# Mutating a nanobody against the UPF0235 protein TK0768

The starting design was a nanobody (VHH) modelled against a patch of loops and strands on TK0768, a UPF0235 protein from Thermococcaceae.

Target sequence: MKFIKETKEGVLIMIYVQPKAKKNAIEGVDGWRGRLKVRIAAPPVEGKANKEVVKFFSKLLGAEVNIVRGETSREKDLLVKGLSVEEVRKKLGV

Starting nanobody: EVQLVESGGGLVQPGRSLTLSCAASGFPPGLFTMGWYRQAPGKQRELVAAIRDFGTWYADSVKGRFTISRDNAKNSIYLQMNSLRPEDTALYYCAAREMFIDGRDYWGQGTQVTVSS

A model of the two together, with the target as the first chain:
Amino acid sequence: MKFIKETKEGVLIMIYVQPKAKKNAIEGVDGWRGRLKVRIAAPPVEGKANKEVVKFFSKLLGAEVNIVRGETSREKDLLVKGLSVEEVRKKLGV
Amino acid sequence: EVQLVESGGGLVQPGRSLTLSCAASGFPPGLFTMGWYRQAPGKQRELVAAIRDFGTWYADSVKGRFTISRDNAKNSIYLQMNSLRPEDTALYYCAAREMFIDGRDYWGQGTQVTVSS
Repeated sequence: MKFIKETKEGVLIMIYVQPKAKKNAIEGVDGWRGRLKVRIAAPPVEGKANKEVVKFFSKLLGAEVNIVRGETSREKDLLVKGLSVEEVRKKLGV
Repeated sequence: EVQLVESGGGLVQPGRSLTLSCAASGFPPGLFTMGWYRQAPGKQRELVAAIRDFGTWYADSVKGRFTISRDNAKNSIYLQMNSLRPEDTALYYCAAREMFIDGRDYWGQGTQVTVSS
């Protein structure tokens, strides 16, 4: 599970976003990209998908979540503050 | 220019084994994921196995039967395919992907594996 790693600033989660979904959901691992697949209930319009990603993960993790790379890409890196890698794994169910 | 050359395909009986090889050349400096895709007639191309610096991934249909490995000194990957079944019949492609956001994919021309009595 190499899509979650510890950094000095917090825990990094590497995701691959599939917009236009009916419901937010973690869908499994994209083995080729090495990223967590995530369906996001938002159109692929600037800002809307990103807001929904941050909202979904902040609620799921109970922690501050920011997009730190890939703001204009379906491939995004999220930074989570205040949790360990093990806590993040548990809350994501991975 | 990146080149991926597959070998080792062939016709085999069900239950037998086959090893595919892929020789890579022309990679710029950097980290790459490498792997095997397959495409059966009338079906979409699917990822079979992938290997990164930090681990491997397998499709559920091949777990426990197929093993991917990498030899960095030879810039090569291998797919050991055990307990082959007719549904494993496909054109097998070696593939590589740059490990950064929106990284490029590279493809080989494929090697045929046919599993038949």

Binding was never measured, and every structure and outcome here is a computational prediction. Residues are numbered sequentially along each chain, without an antibody numbering scheme.

Target Trp32, a loop residue, sat among nanobody Thr33, Tyr37, Leu47, Ala50, Ala95 and Arg97 and hydrogen-bonded to nanobody Asp105. CDR2 lay against target Lys2 and Gly31. CDR3 reached target Arg69, Ser73 and Glu75, with Arg97 forming a salt bridge to Glu75. Each round mutated the parent sequence, meaning the best nanobody so far, and was ranked against it.

## Round 1: Phe100Ser

Phe100 in CDR3 only grazed target Glu75. With a small, polar serine in its place, the design ranked far worse and had no reliable pose. So light a contact does not explain the loss, though the ring may have supported the shape of CDR3.

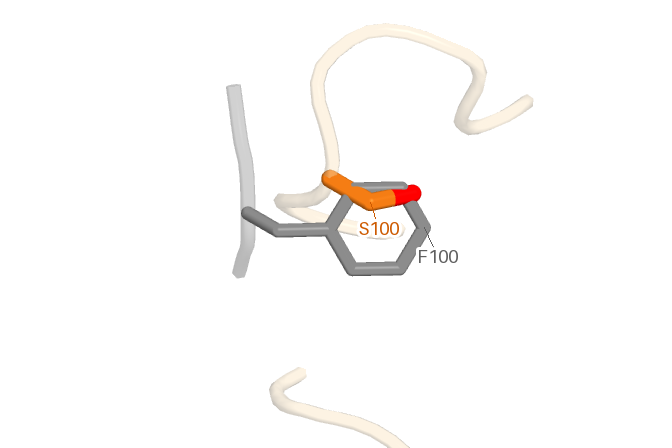
Phe100Ser on the parent pose, with the old side chain gray and the new one orange; target residues, otherwise blue, are too distant to appear. Throughout, dashed lines are the polar contacts of just the one model drawn; only those that persist from model to model count as bonds in the text.

## Round 2: Ile101Asp

Aspartate replaced CDR3 Ile101, which rested against target Arg69 and Glu75. The variant ranked far worse. It could not be placed confidently, perhaps because the mutation removed nonpolar packing and brought a negative charge near Glu75.

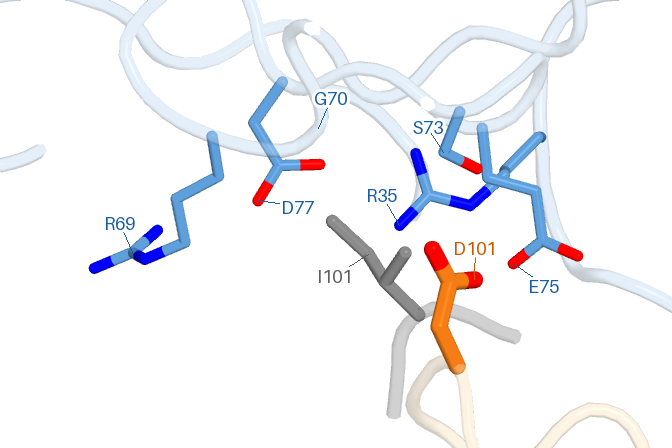
Ile101Asp on the parent pose, with target residues including Arg69, Glu75 and Asp77.

## Round 3: Thr33Leu

Thr33 in CDR1, which lay against target Trp32, became leucine. This ranked far worse than the parent sequence, and no dependable complex emerged. Leucine often suits an aromatic neighbour, but here its extra bulk may have crowded the tryptophan.

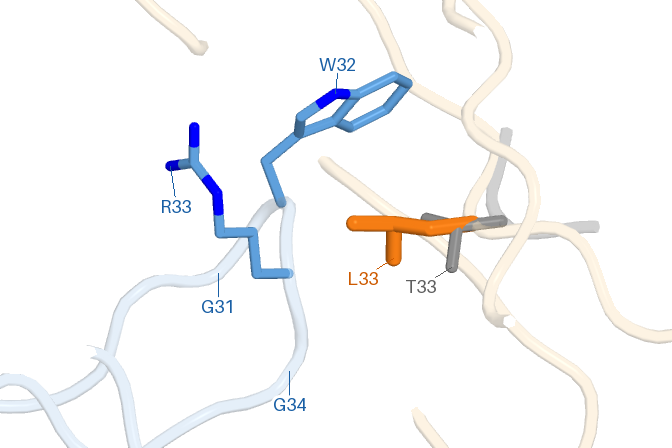
Thr33Leu on the parent pose, beside target Gly31, Trp32, Arg33 and Gly34.

## Round 4: Ala50Gly

Ala50 in CDR2 also touched target Trp32. Trimming it to glycine gave a much worse ranking and an uncertain pose. The lost methyl group may have left a gap beside the indole ring, or glycine may have loosened the local backbone.

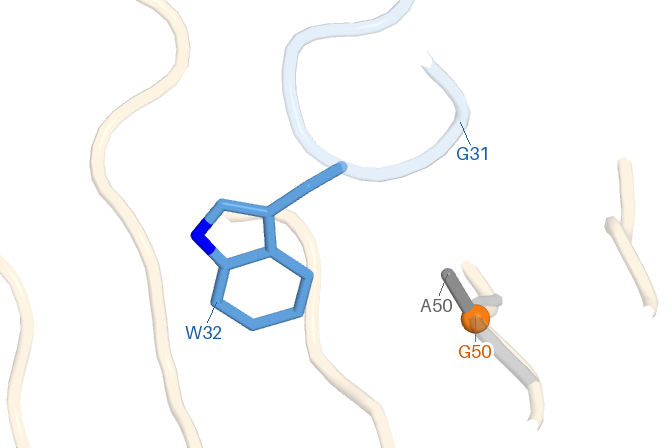
Ala50Gly on the parent pose, with target Gly31 and Trp32.

## Round 5: Asp102His

Asp102 in CDR3 hydrogen-bonded to target Ser73 and made a backbone hydrogen bond with target Glu75, despite lying near that residue's negative charge. Histidine here ranked far worse. The model found no convincing pose, possibly because the bulkier ring could not reproduce aspartate's hydrogen-bond geometry.

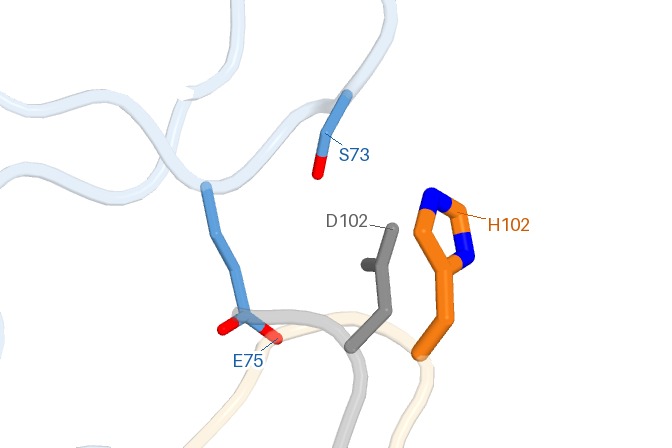
Asp102His on the parent pose, with target Ser73 and Glu75.

## Round 6: Ile101Tyr

This mutation put tyrosine where Ile101 met target Arg69 and Glu75. The design ranked far worse, with no trustworthy contacts to inspect. A long, flat aromatic side chain probably fitted poorly where a compact, branched one had sat.

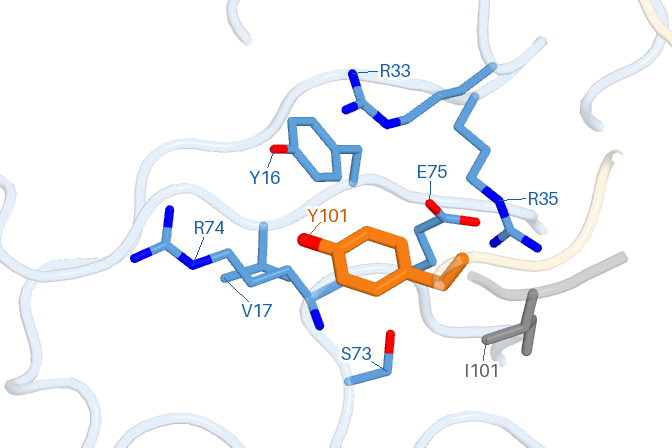
Ile101Tyr on the parent pose, with target residues including Tyr16, Arg33, Arg35 and Glu75.

## Round 7: Asp105Val

CDR3 Asp105, the hydrogen-bond partner of target Trp32, was changed to valine. The ranking was much worse and the placement unreliable. Valine's side chain cannot accept a hydrogen bond, so it likely left the indole NH without a partner.

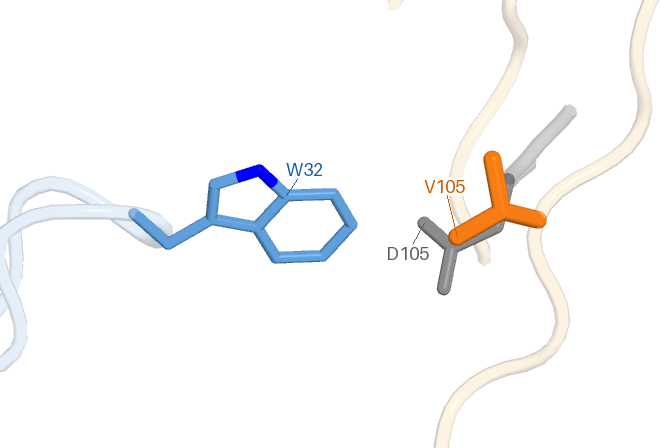
Asp105Val beside target Trp32.

## Round 8: Asp102Asn

Asparagine offered a neutral side chain of similar shape where Asp102 bonded to target Ser73 and Glu75. It ranked far worse and yielded no confident complex. Together with the histidine result, this suggested that the carboxylate itself mattered, perhaps as a stronger acceptor for Ser73, and outweighed any repulsion from Glu75.

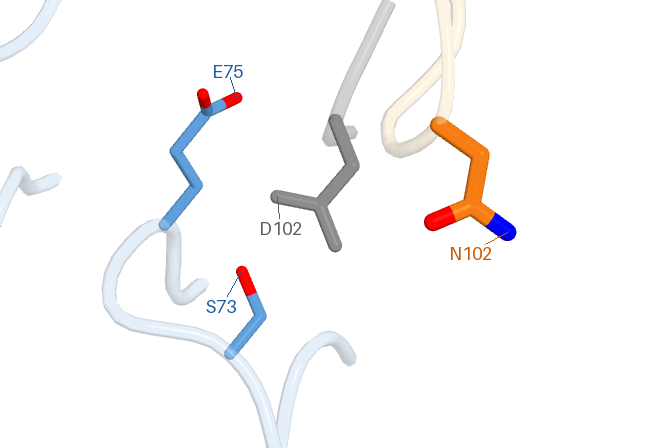
Asp102Asn on the parent pose, next to target Ser73 and Glu75.

## Round 9: Ile101Arg

Ile101, in contact with target Arg69 and Glu75, was exchanged for a positively charged arginine. The variant ranked worse, though by less than the aspartate and tyrosine variants, and its pose was also uncertain. Taken together, these results suggested a preference for compact hydrophobic packing, even against charged target residues.

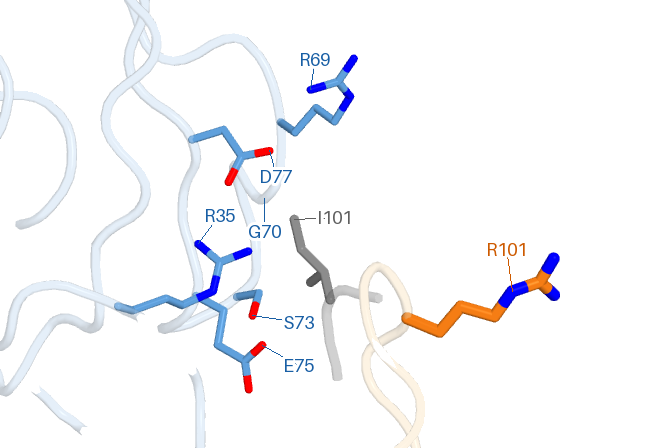
Ile101Arg on the parent pose, with target residues including Arg35, Arg69, Glu75 and Asp77.

## Round 10: Pro29Val

Pro29 in CDR1 had no consistent contact with the target. Replacing it with valine ranked better, and this variant became the parent sequence. Val29 made no steady contact either, so direct interactions do not explain the gain. Releasing proline's backbone constraint may have let CDR1 settle more favorably.

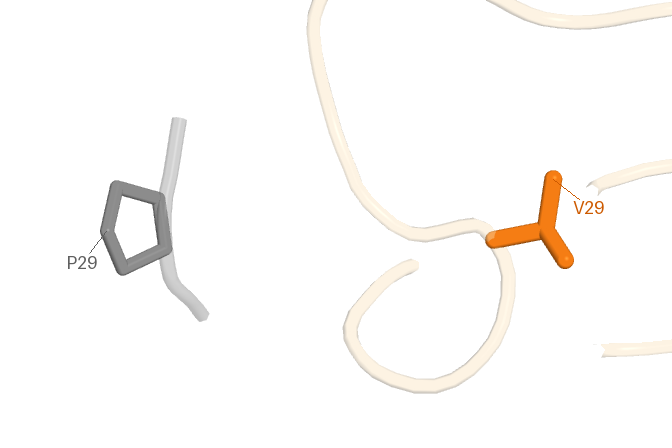
Pro29Val with both nanobodies overlaid on the variant's pose, and no target residue near enough to draw.

## Round 11: Phe100Ser

Serine was tried again at Phe100, which still only brushed target Glu75 in the Val29 parent sequence. The mutation ranked far worse and left the pose unresolved. The same loss in both backgrounds was consistent with a structural role for the ring within the nanobody.

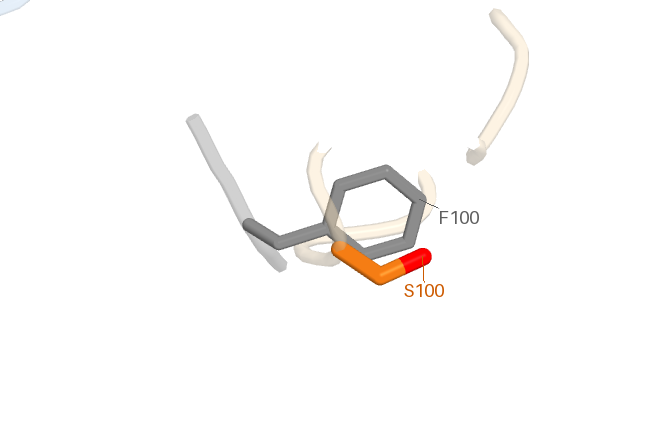
Phe100Ser on the parent pose, with no target residue in range.

## Round 12: Ala50Asn

Ala50 now made light contact with target Met1, Gly31 and Trp32. An asparagine there ranked far worse, and the nanobody could not be positioned reliably. Since glycine had also fared badly, the site seemed to need a small nonpolar group, with little room for a polar amide.

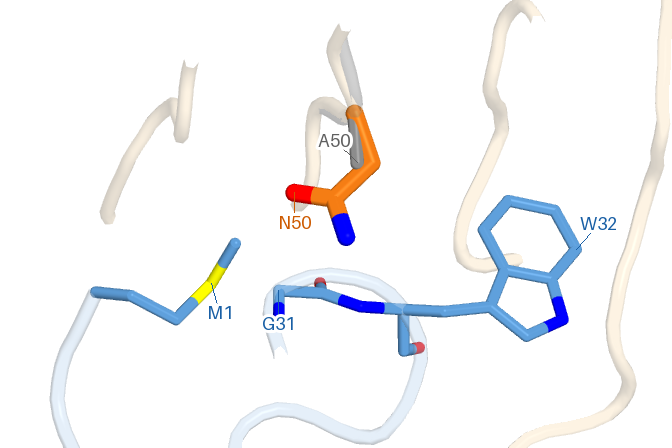
Ala50Asn on the parent pose, with target Met1, Gly31 and Trp32.

## Round 13: Asp105Glu

Asp105, which both hydrogen-bonded to and pressed against target Trp32, was lengthened to glutamate. The design ranked about the same, so the parent sequence kept aspartate. Glu105 retained the hydrogen bond without the packing contact. Set beside the valine result, this implied that an acceptor mattered more than exact length.

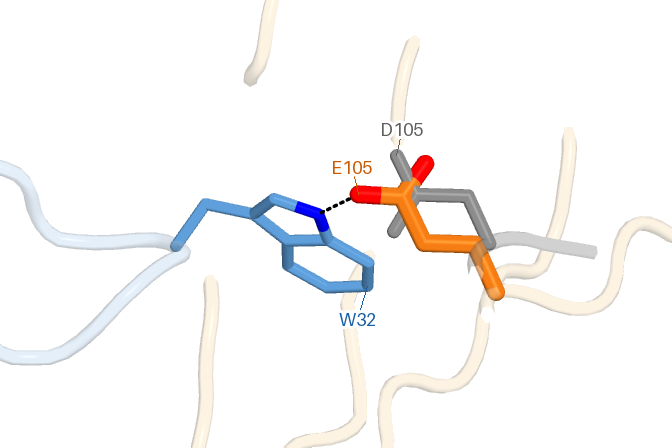
Asp105Glu beside target Trp32.

## Round 14: Thr33Trp

A tryptophan took the place of Thr33, which flanked target Trp32. The result ranked far worse and lacked a credible pose. As with leucine, a larger side chain probably intruded on the space needed by the target's own ring.

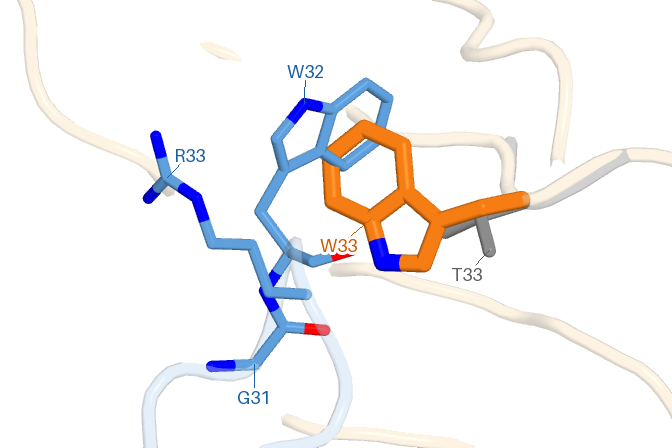
Thr33Trp on the parent pose, with target Gly31, Trp32 and Arg33.

## Round 15: Trp57Tyr

Trp57 in CDR2 lay across target Met1 and Gly31. Swapping it for tyrosine, a smaller aromatic residue, ranked far worse. No well-defined complex was predicted. Glycine leaves its backbone exposed, and the broad indole may have covered that surface more fully than tyrosine could.

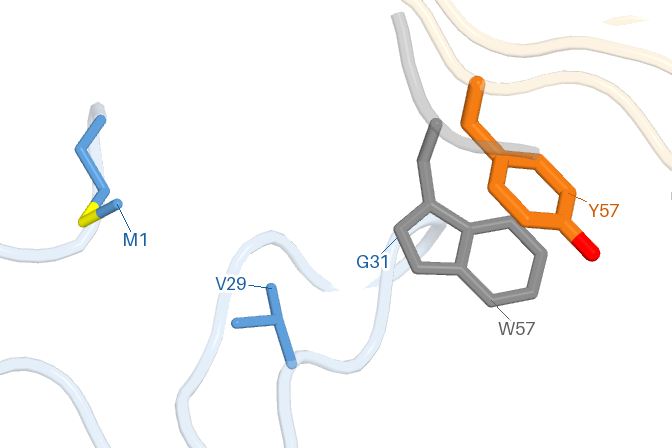
Trp57Tyr with target Met1, Val29 and Gly31.

## Round 16: Phe54Asp

Phe54 in CDR2 had touched target Lys2 in the starting design but had no steady contact in the current parent sequence. With aspartate there, the design ranked better, and the mutation was carried forward alongside Val29. Asp54 lightly contacted target Met1 and Lys2. Its negative charge plausibly suited the lysine and the nearby amino terminus, although no salt bridge was seen.

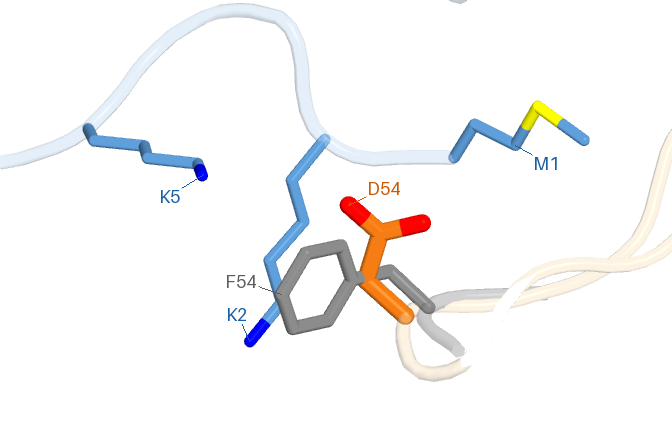
Phe54Asp with target Met1, Lys2 and Lys5.

## Round 17: Asp54Lys

Lysine reversed the charge of Asp54, which skimmed target Met1 and Lys2. This ranked far worse, so aspartate stayed. The pose was too uncertain to interpret, but repulsion from target Lys2 would fit the order at this position: acidic first, neutral next and basic last.

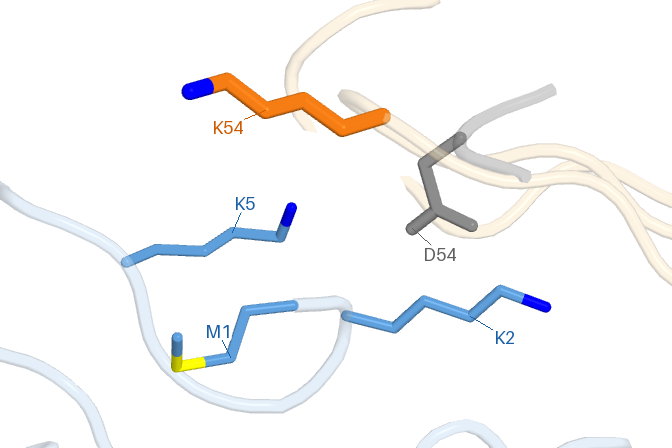
Asp54Lys with target Met1, Lys2 and Lys5.

## The final design and the target's preferences

The best design carried Pro29Val/Phe54Asp and ranked far better than the start. Its interface was predicted with moderate confidence.

Final nanobody: EVQLVESGGGLVQPGRSLTLSCAASGFPVGLFTMGWYRQAPGKQRELVAAIRDDGTWYADSVKGRFTISRDNAKNSIYLQMNSLRPEDTALYYCAAREMFIDGRDYWGQGTQVTVSS

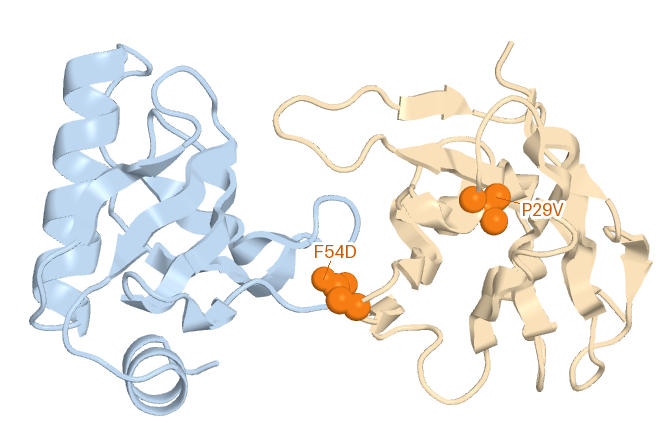
The whole final complex, with the target pale blue, the nanobody pale orange and the Pro29Val/Phe54Asp side chains as orange spheres.

The predictions favored a close-fitting pocket for target Trp32, lined by nanobody Thr33, Tyr37, Leu47, Ala95 and Arg97, with aspartate or glutamate at position 105 accepting a hydrogen bond. Beside the pocket, they preferred a small alanine at nanobody position 50 and the broad ring of Trp57 over target Met1 and Gly31, while nanobody Arg52 also met Met1.

A second patch centered on target Glu75. It paired with nanobody Arg97, and the predictions favored compact, hydrophobic Ile101 against it and the Asp102 carboxylate near target Ser73. Nanobody positions 37, 47, 52, 95 and 97 were never varied, so their roles rested on modelled contacts alone.

Both gains arose outside these patches, from valine at nanobody position 29 and an acidic residue at 54, near the start of the target chain. The nanobody changes that the predictions disfavored were added bulk at 33, a smaller or larger residue at 50, positive charge at 54, a smaller ring at 57, charged or aromatic residues at 101, and loss of the carboxylate at 102 or 105. They also favored keeping Phe100, even though it scarcely reached the target.